Q: The target is dynein light chain from Digenea: MLSSTEKSKRPTEKRAVIKNADMHSEVQEDAVQIAAYALERFHIEKDIAAHLKKEFDRKHGPTWHCVIGKNFGSYVTHETGNFIYFYLQDRAILLFKSG

The starting minibinder is: MTRIEKARALIEAAKEEVGKGGAVAAFIDSDGNLHLNLLIPVSDDDDDEDIEYDVIHRKYDLKEEEEQ

Folding the sequences together gives this model.
Amino acid sequence: MLSSTEKSKRPTEKRAVIKNADMHSEVQEDAVQIAAYALERFHIEKDIAAHLKKEFDRKHGPTWHCVIGKNFGSYVTHETGNFIYFYLQDRAILLFKSG
Amino acid sequence: MTRIEKARALIEAAKEEVGKGGAVAAFIDSDGNLHLNLLIPVSDDDDDEDIEYDVIHRKYDLKEEEEQ
């Protein structure tokens, strides 16, 4: 029985909220997972967005676009089934395929 | 237990912990540590407006500590 709670206590827990998605649930999970990883590895929003876009291009085919910020409006056209808008911690993340 | 077997056991335990609707992502870094990112559902009701997760990161040192 593997119990690691004692060694796995970490100070950072994140909250993710999917606000709007046209995307299969497994792909939505992938977006959140990759974004969470990027947020821990990169400190600059541009680099976080770049990582997420590049991973999605690789895994799901080009061409993805990613916008990250604290407060922004958006209106985009996306390929059907390839759009997600979600919050991770205090950042809004827009990820969609177009082109 | 090999590093791969230890990693697999930790991943399987995390999959049970997150439960239905949750997700686990895993990778091993260049130092040989296992990283797990867990998505734990906060809401299981279709009436909720938004899908919400607690996102938890865990890091494990996979160095072999027991050798039979």

A: Every structure and every change in binding discussed here is a computational prediction, unconfirmed by measurement.

Q: Suppose D50E is introduced into the binder. What happens to binding?

A: Probably little change. In a binder loop, D50 lies against target V17 and K19 and forms a salt bridge with the lysine. The longer glutamate keeps that bridge and the V17 contact, so either acid seems to serve. The starting sequence remains the working design.

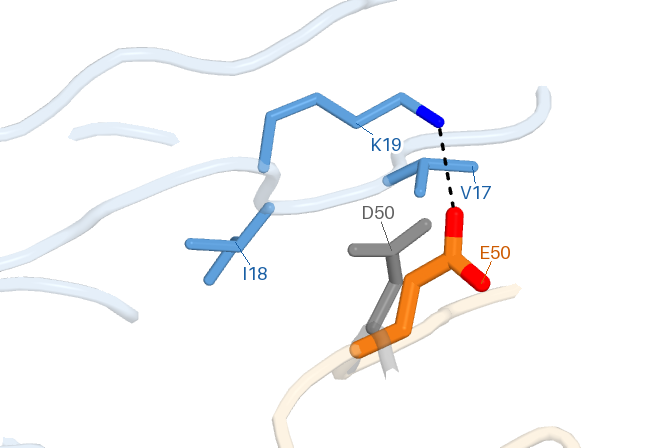
D50E beside target V17, I18 and K19, with the old side chain gray, the new one orange and target residues blue. Each close-up shows one of several predicted models, with close polar atoms joined by dashes; the text goes by what most predictions agree on, which may be fewer bonds.

Q: How does L39N alter recognition of the target?

A: Predicted recognition is far worse. L39, on the binder's second strand, rests against target E29, V32 and Q33. With asparagine there is no reliable model of the complex. A small polar group probably cannot replace leucine's nonpolar cover of this helix.

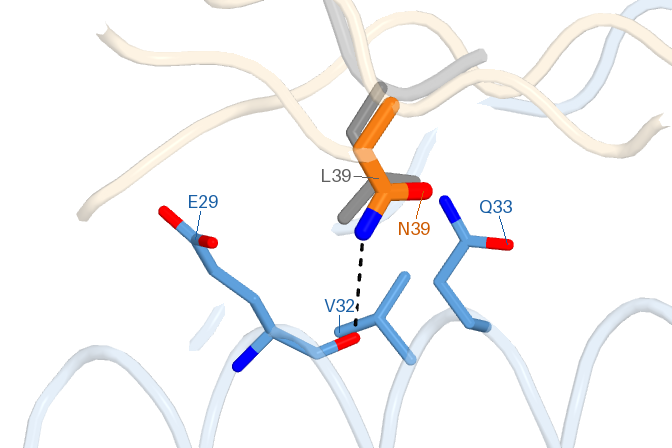
L39N with target E29, V32 and Q33.

Q: Is G21K harmful or helpful to the complex?

A: Roughly neutral, by prediction. This loop position only grazes target E29 with either residue, and the added positive charge finds no salt bridge. Glycine stays.

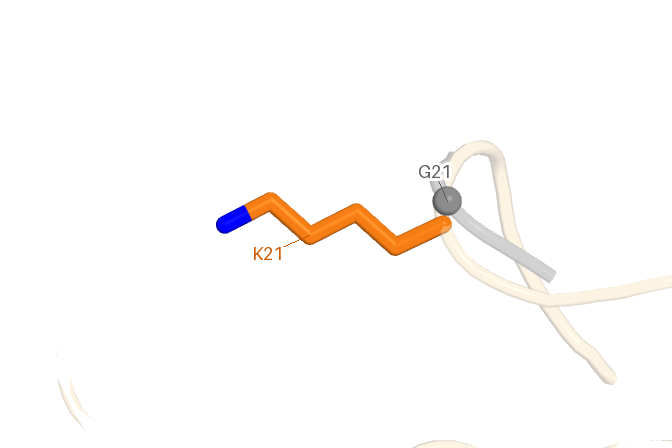
G21K, with no target residue close enough to draw.

Q: Does L39F/V42D/V55N bind more or less avidly than the working design?

A: Far less avidly, the model suggests, with no dependable placement. Besides L39's helix contacts, this step disturbs V42, in a loop against target R15, and V55, on the third strand, which pairs its backbone with target K14. Crowding or lost nonpolar contact could be responsible, but no one mutation can be blamed.

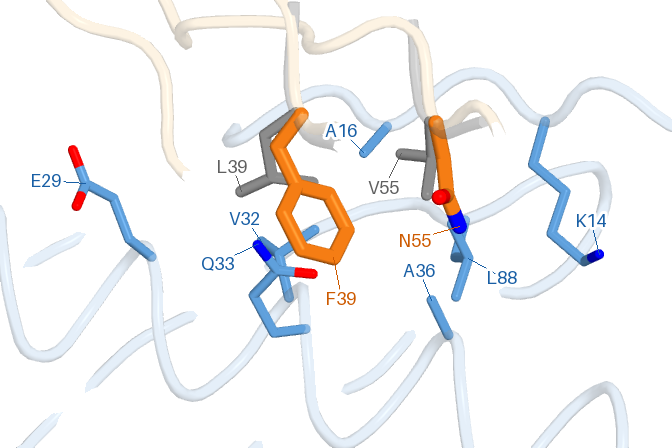
L39F and V55N laid onto the earlier pose, near target K14, E29, V32 and Q33.

Q: F27G/V42Y/E65D would impair recognition. True?

A: True, and severely: no convincing complex is predicted. F27, on the first strand, lies against target Y37, and glycine removes its ring altogether. That is a plausible cause, though the larger residue at 42 may also matter. Binder E65 has no consistent target contact to lose.

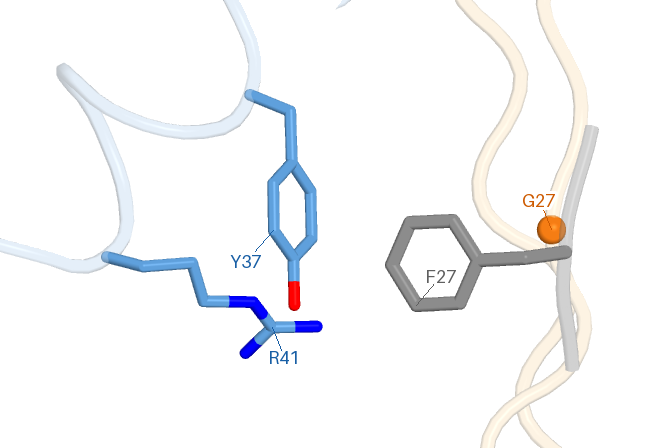
F27G laid onto the earlier pose, near target Y37 and R41.

Q: What if the binder carries I51Y?

A: Binding probably weakens. I51, on the third strand, meets target I18 through both backbone hydrogen bonding and side-chain packing. The variant cannot be placed with confidence, perhaps because tyrosine is too bulky for that fit.

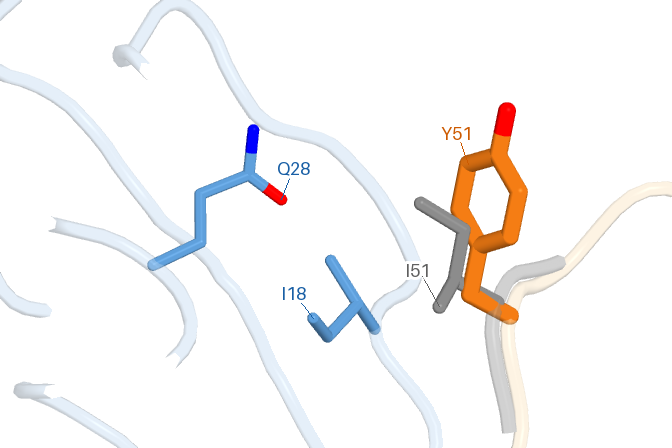
I51Y with target I18 and Q28.

Q: How does N37V affect recognition?

A: It improves greatly in the prediction. Binder N37, on the second strand, offers only a backbone hydrogen bond to target Q33. Valine keeps it and adds packing against target Q33 and Y37. Binder F27 also gains contact with target Q33 and I34, and binder D29 forms a salt bridge with target R41. A nonpolar, strand-favoring residue seems to seat the sheet better on the helix. N37V enters the working design.

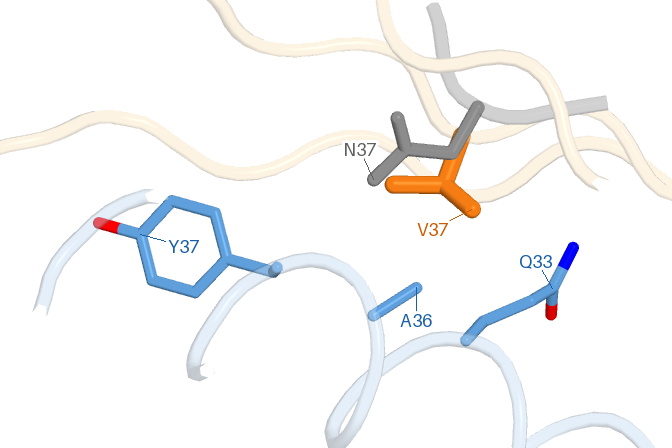
N37V with target Q33, A36 and Y37.

Q: Does A25I/H35F/I56V help or harm the complex?

A: The predicted harm is large, leaving no reliable pose. Binder A25 sits against target Q33, H35 against target Y37, and I56 against target E13. Larger residues at 25 and 35 may crowd the helix, but this step cannot separate the three effects.

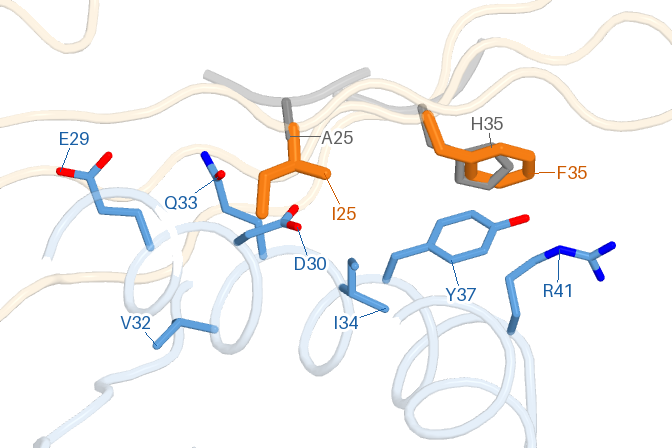
H35F and A25I laid onto the earlier pose, near target Q33, I34 and Y37.

Q: Does I56V alone bind more or less avidly?

A: Less avidly, by prediction. The shorter third-strand side chain hardly reaches target E13. Binder F27 also loses target Q33 and I34, and the D29 bridge to target R41 disappears. The loss is smaller than with all three mutations, suggesting that A25I, H35F or both add damage.

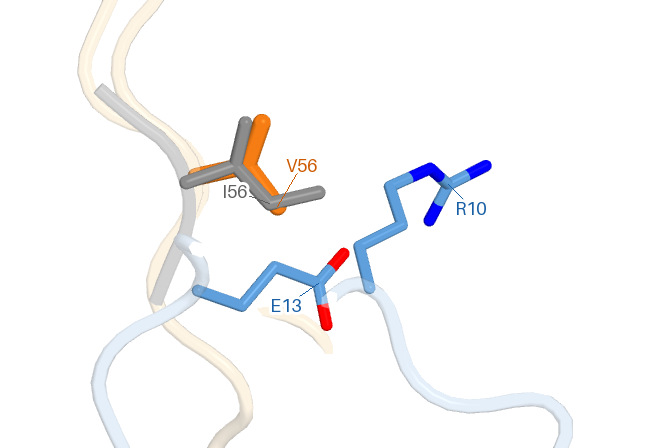
I56V with target R10 and E13.

Q: D29V would impair recognition. Is that so?

A: Yes, heavily, as modelled. Binder D29, on the first strand, touches target R41 and pairs with its charge. Valine cannot form that salt bridge, which may be why no credible complex emerges.

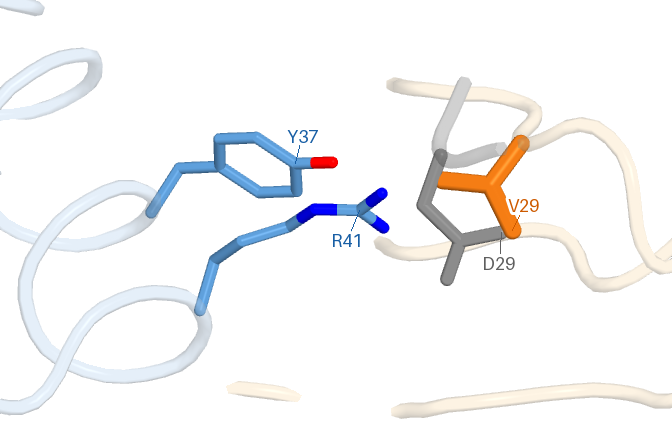
D29V with target Y37 and R41.

Q: Suppose D54W is introduced. What happens?

A: Binding likely weakens a great deal, and the binder finds no settled position. D54, on the third strand, forms a salt bridge with target R15. Tryptophan removes the charge and adds bulk, and either could be costly.

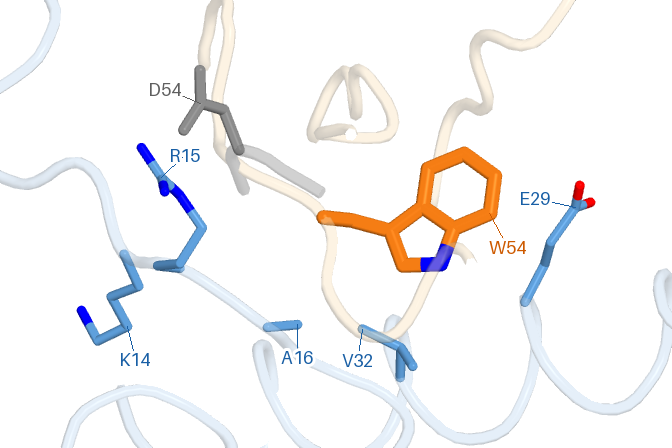
D54W laid onto the earlier pose, near target K14, R15 and A16.

Q: How does H35N/V37N/R58Y change recognition?

A: It is predicted to worsen, and the binder shifts. Binder positions 35 and 37 lose their packing on the target helix, and F27 loses target Q33 and I34. The new Y58 reaches target P11, and binder H57 pairs with the backbone of target T12, but these apparently do not compensate. Undoing N37V is a likely contributor, though not isolated here.

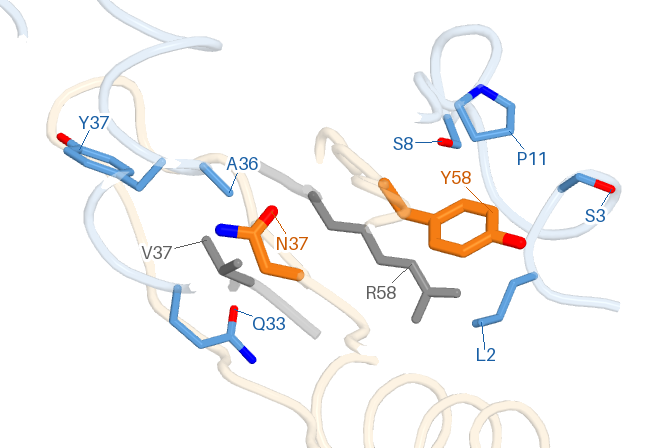
V37N and R58Y with target P11, Q33, A36 and Y37.

Q: Is Y53N harmful or helpful?

A: Very harmful, by prediction, with no trustworthy pose. Binder Y53 pairs its backbone with target A16. Asparagine could make the same bonds, so that contact does not explain the loss. Tyrosine's bulk or stronger preference for strands may matter.

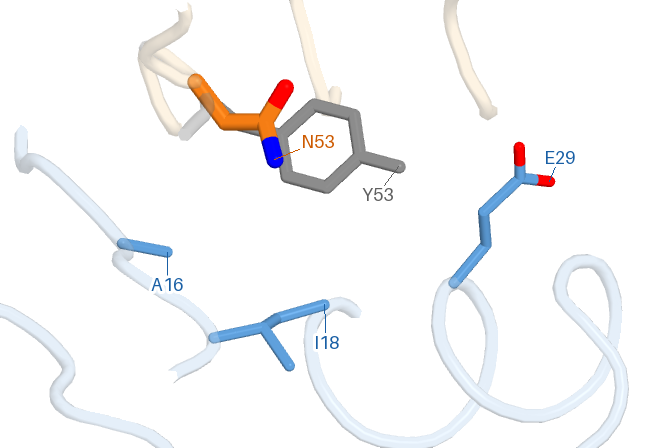
Y53N laid onto the earlier pose, near target A16, I18 and E29.

Q: Does E17I/V24Q/I28L bind more or less avidly than the working design?

A: About equally, in the model. Position 17, on the binder's helix, stays clear of the target, while 24 and 28 only brush target Q33 and Y37. Binder D31 gains a salt bridge with target R41, but backbone hydrogen bonds to target Q33 and binder I56's contact with target E13 are lost. These mutations are not kept.

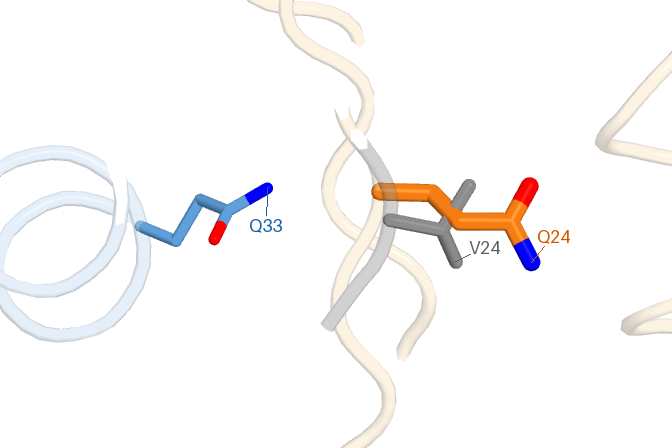
V24Q with target Q33.

Q: H57T would impair recognition. True?

A: Not true; predicted recognition improves. H57, on the third strand, lies against target Y37 and E40. Threonine leaves Y37 but hydrogen-bonds to E40 and pairs its backbone with target T12, while binder V37 gains target A36. A compact polar residue suited to strands plausibly extends the pairing, outweighing the lost contacts of binder V42 with target R15 and I56 with target E13. The working design takes on H57T.

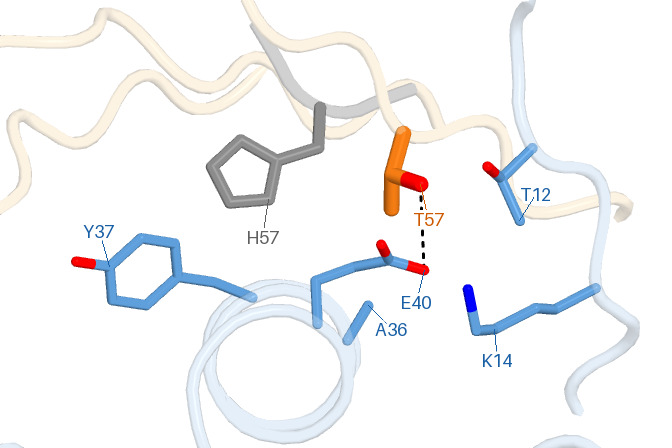
H57T with target T12, Y37 and E40.

Q: What would Y60M do to binding?

A: It would probably weaken it. Neither residue at this third-strand position touches the target consistently, so the contacts offer no explanation.

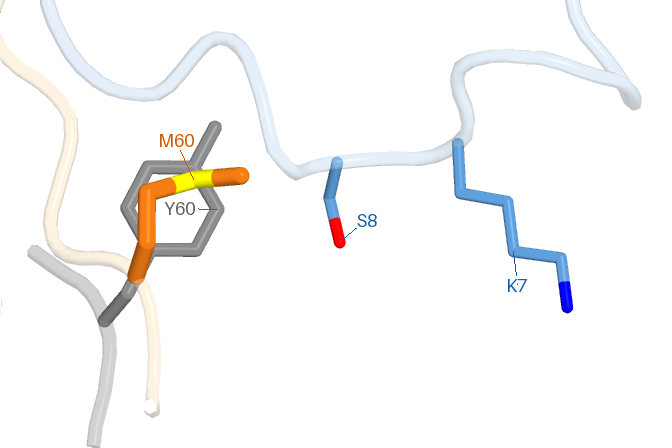
Y60M with target K7 and S8.

Q: How does A25V/V37Y/I51E alter recognition?

A: The prediction is much worse, with no reliable placement. Binder A25 and V37, both against the target helix, become larger, and a charge replaces the isoleucine beside target I18. Any of these could spoil the fit.

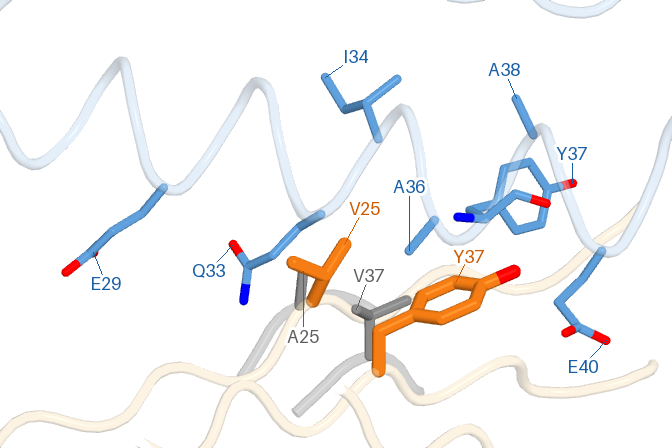
V37Y and A25V laid onto the earlier pose, near target Q33, A36 and Y37.

Q: Is V55Y harmful or helpful?

A: Neither, the model suggests. Tyrosine keeps valine's backbone pairing and packing with target K14, reaches target R15, A36 and L88, and hydrogen-bonds to target Q89. There seems to be room for the ring, but the extra contacts bring no predicted advantage, so valine stays.

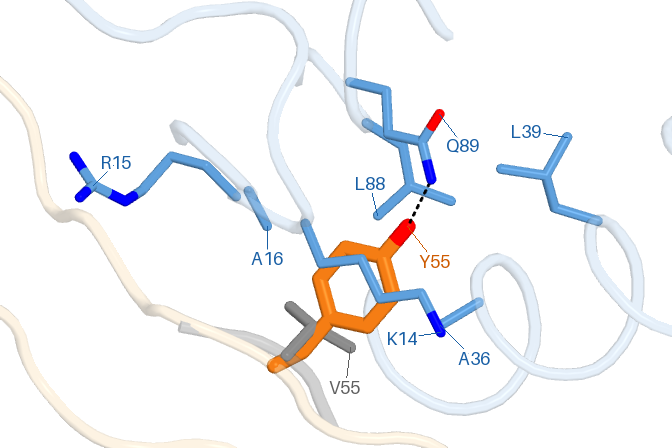
V55Y, with the old binder laid onto the new pose, near target K14, A36, L88 and Q89.

Q: Does A23S/S30E/D50E bind more or less avidly?

A: More avidly, by prediction. Binder A23, on the first strand, only skims target E29 and Q33, whereas serine hydrogen-bonds to both. In a loop, S30E turns a glancing contact with target R41 into a salt bridge. E50 keeps the bridge to target K19, and binder V42 regains target R15. Since D50E was neutral earlier, the other two are likelier sources of the gain, though neither is isolated. All three are kept.

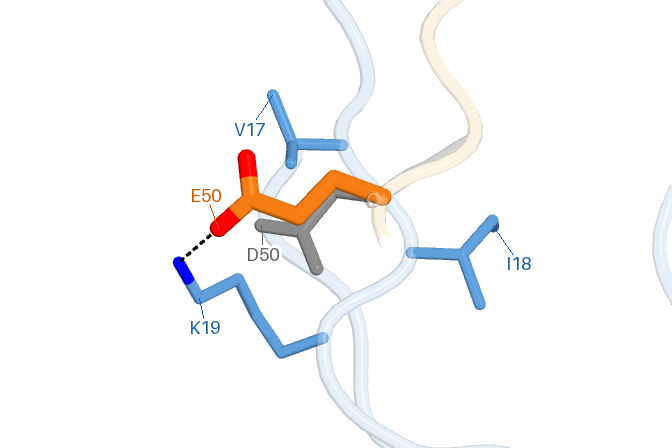
D50E with target V17, I18 and K19.

Q: Which design is best overall?

A: The one carrying A23S/S30E/N37V/D50E/H57T, predicted to bind far better than the start, with a confidently modelled interface: MTRIEKARALIEAAKEEVGKGGSVAAFIDEDGNLHLVLLIPVSDDDDDEEIEYDVITRKYDLKEEEEQ

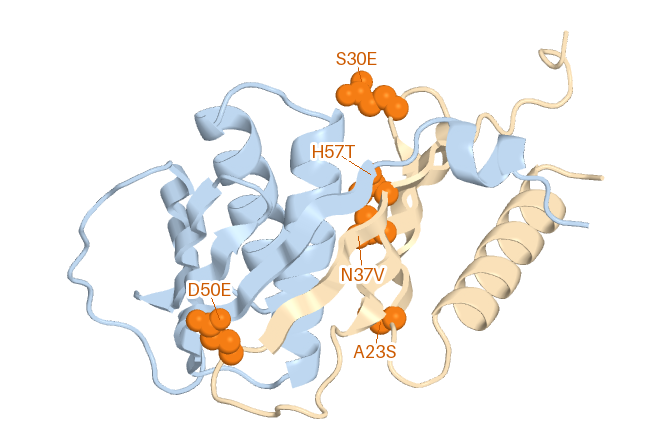
The final complex, with the target pale blue, the binder pale orange and side chains that differ from the start as orange spheres.

Q: What does this target want from a binder?

A: The predictions favor a strand that pairs through binder positions 51, 53, 55 and 57 with target I18, A16, K14 and T12. Isoleucine suits 51, tyrosine 53, valine or tyrosine 55, and threonine 57, where it also bonds to target E40.

Against the target helix from E29 to Y37, they favor nonpolar packing from binder F27, V37 and L39, with small residues at 23 and 25, including a serine that can hydrogen-bond at 23. Around the edges, they favor acids: binder 29 and 30 for target R41, 52 and 54 for target R15, and 50 for target K19.

They argue against asparagine at binder 37, 39 or 53, tyrosine at 51, and giving up the acids at 29 or 54. I56 and Y60 are best retained, though the reasons are unclear. Enlarging residues that face the helix looks risky, but that evidence comes only from combined mutations.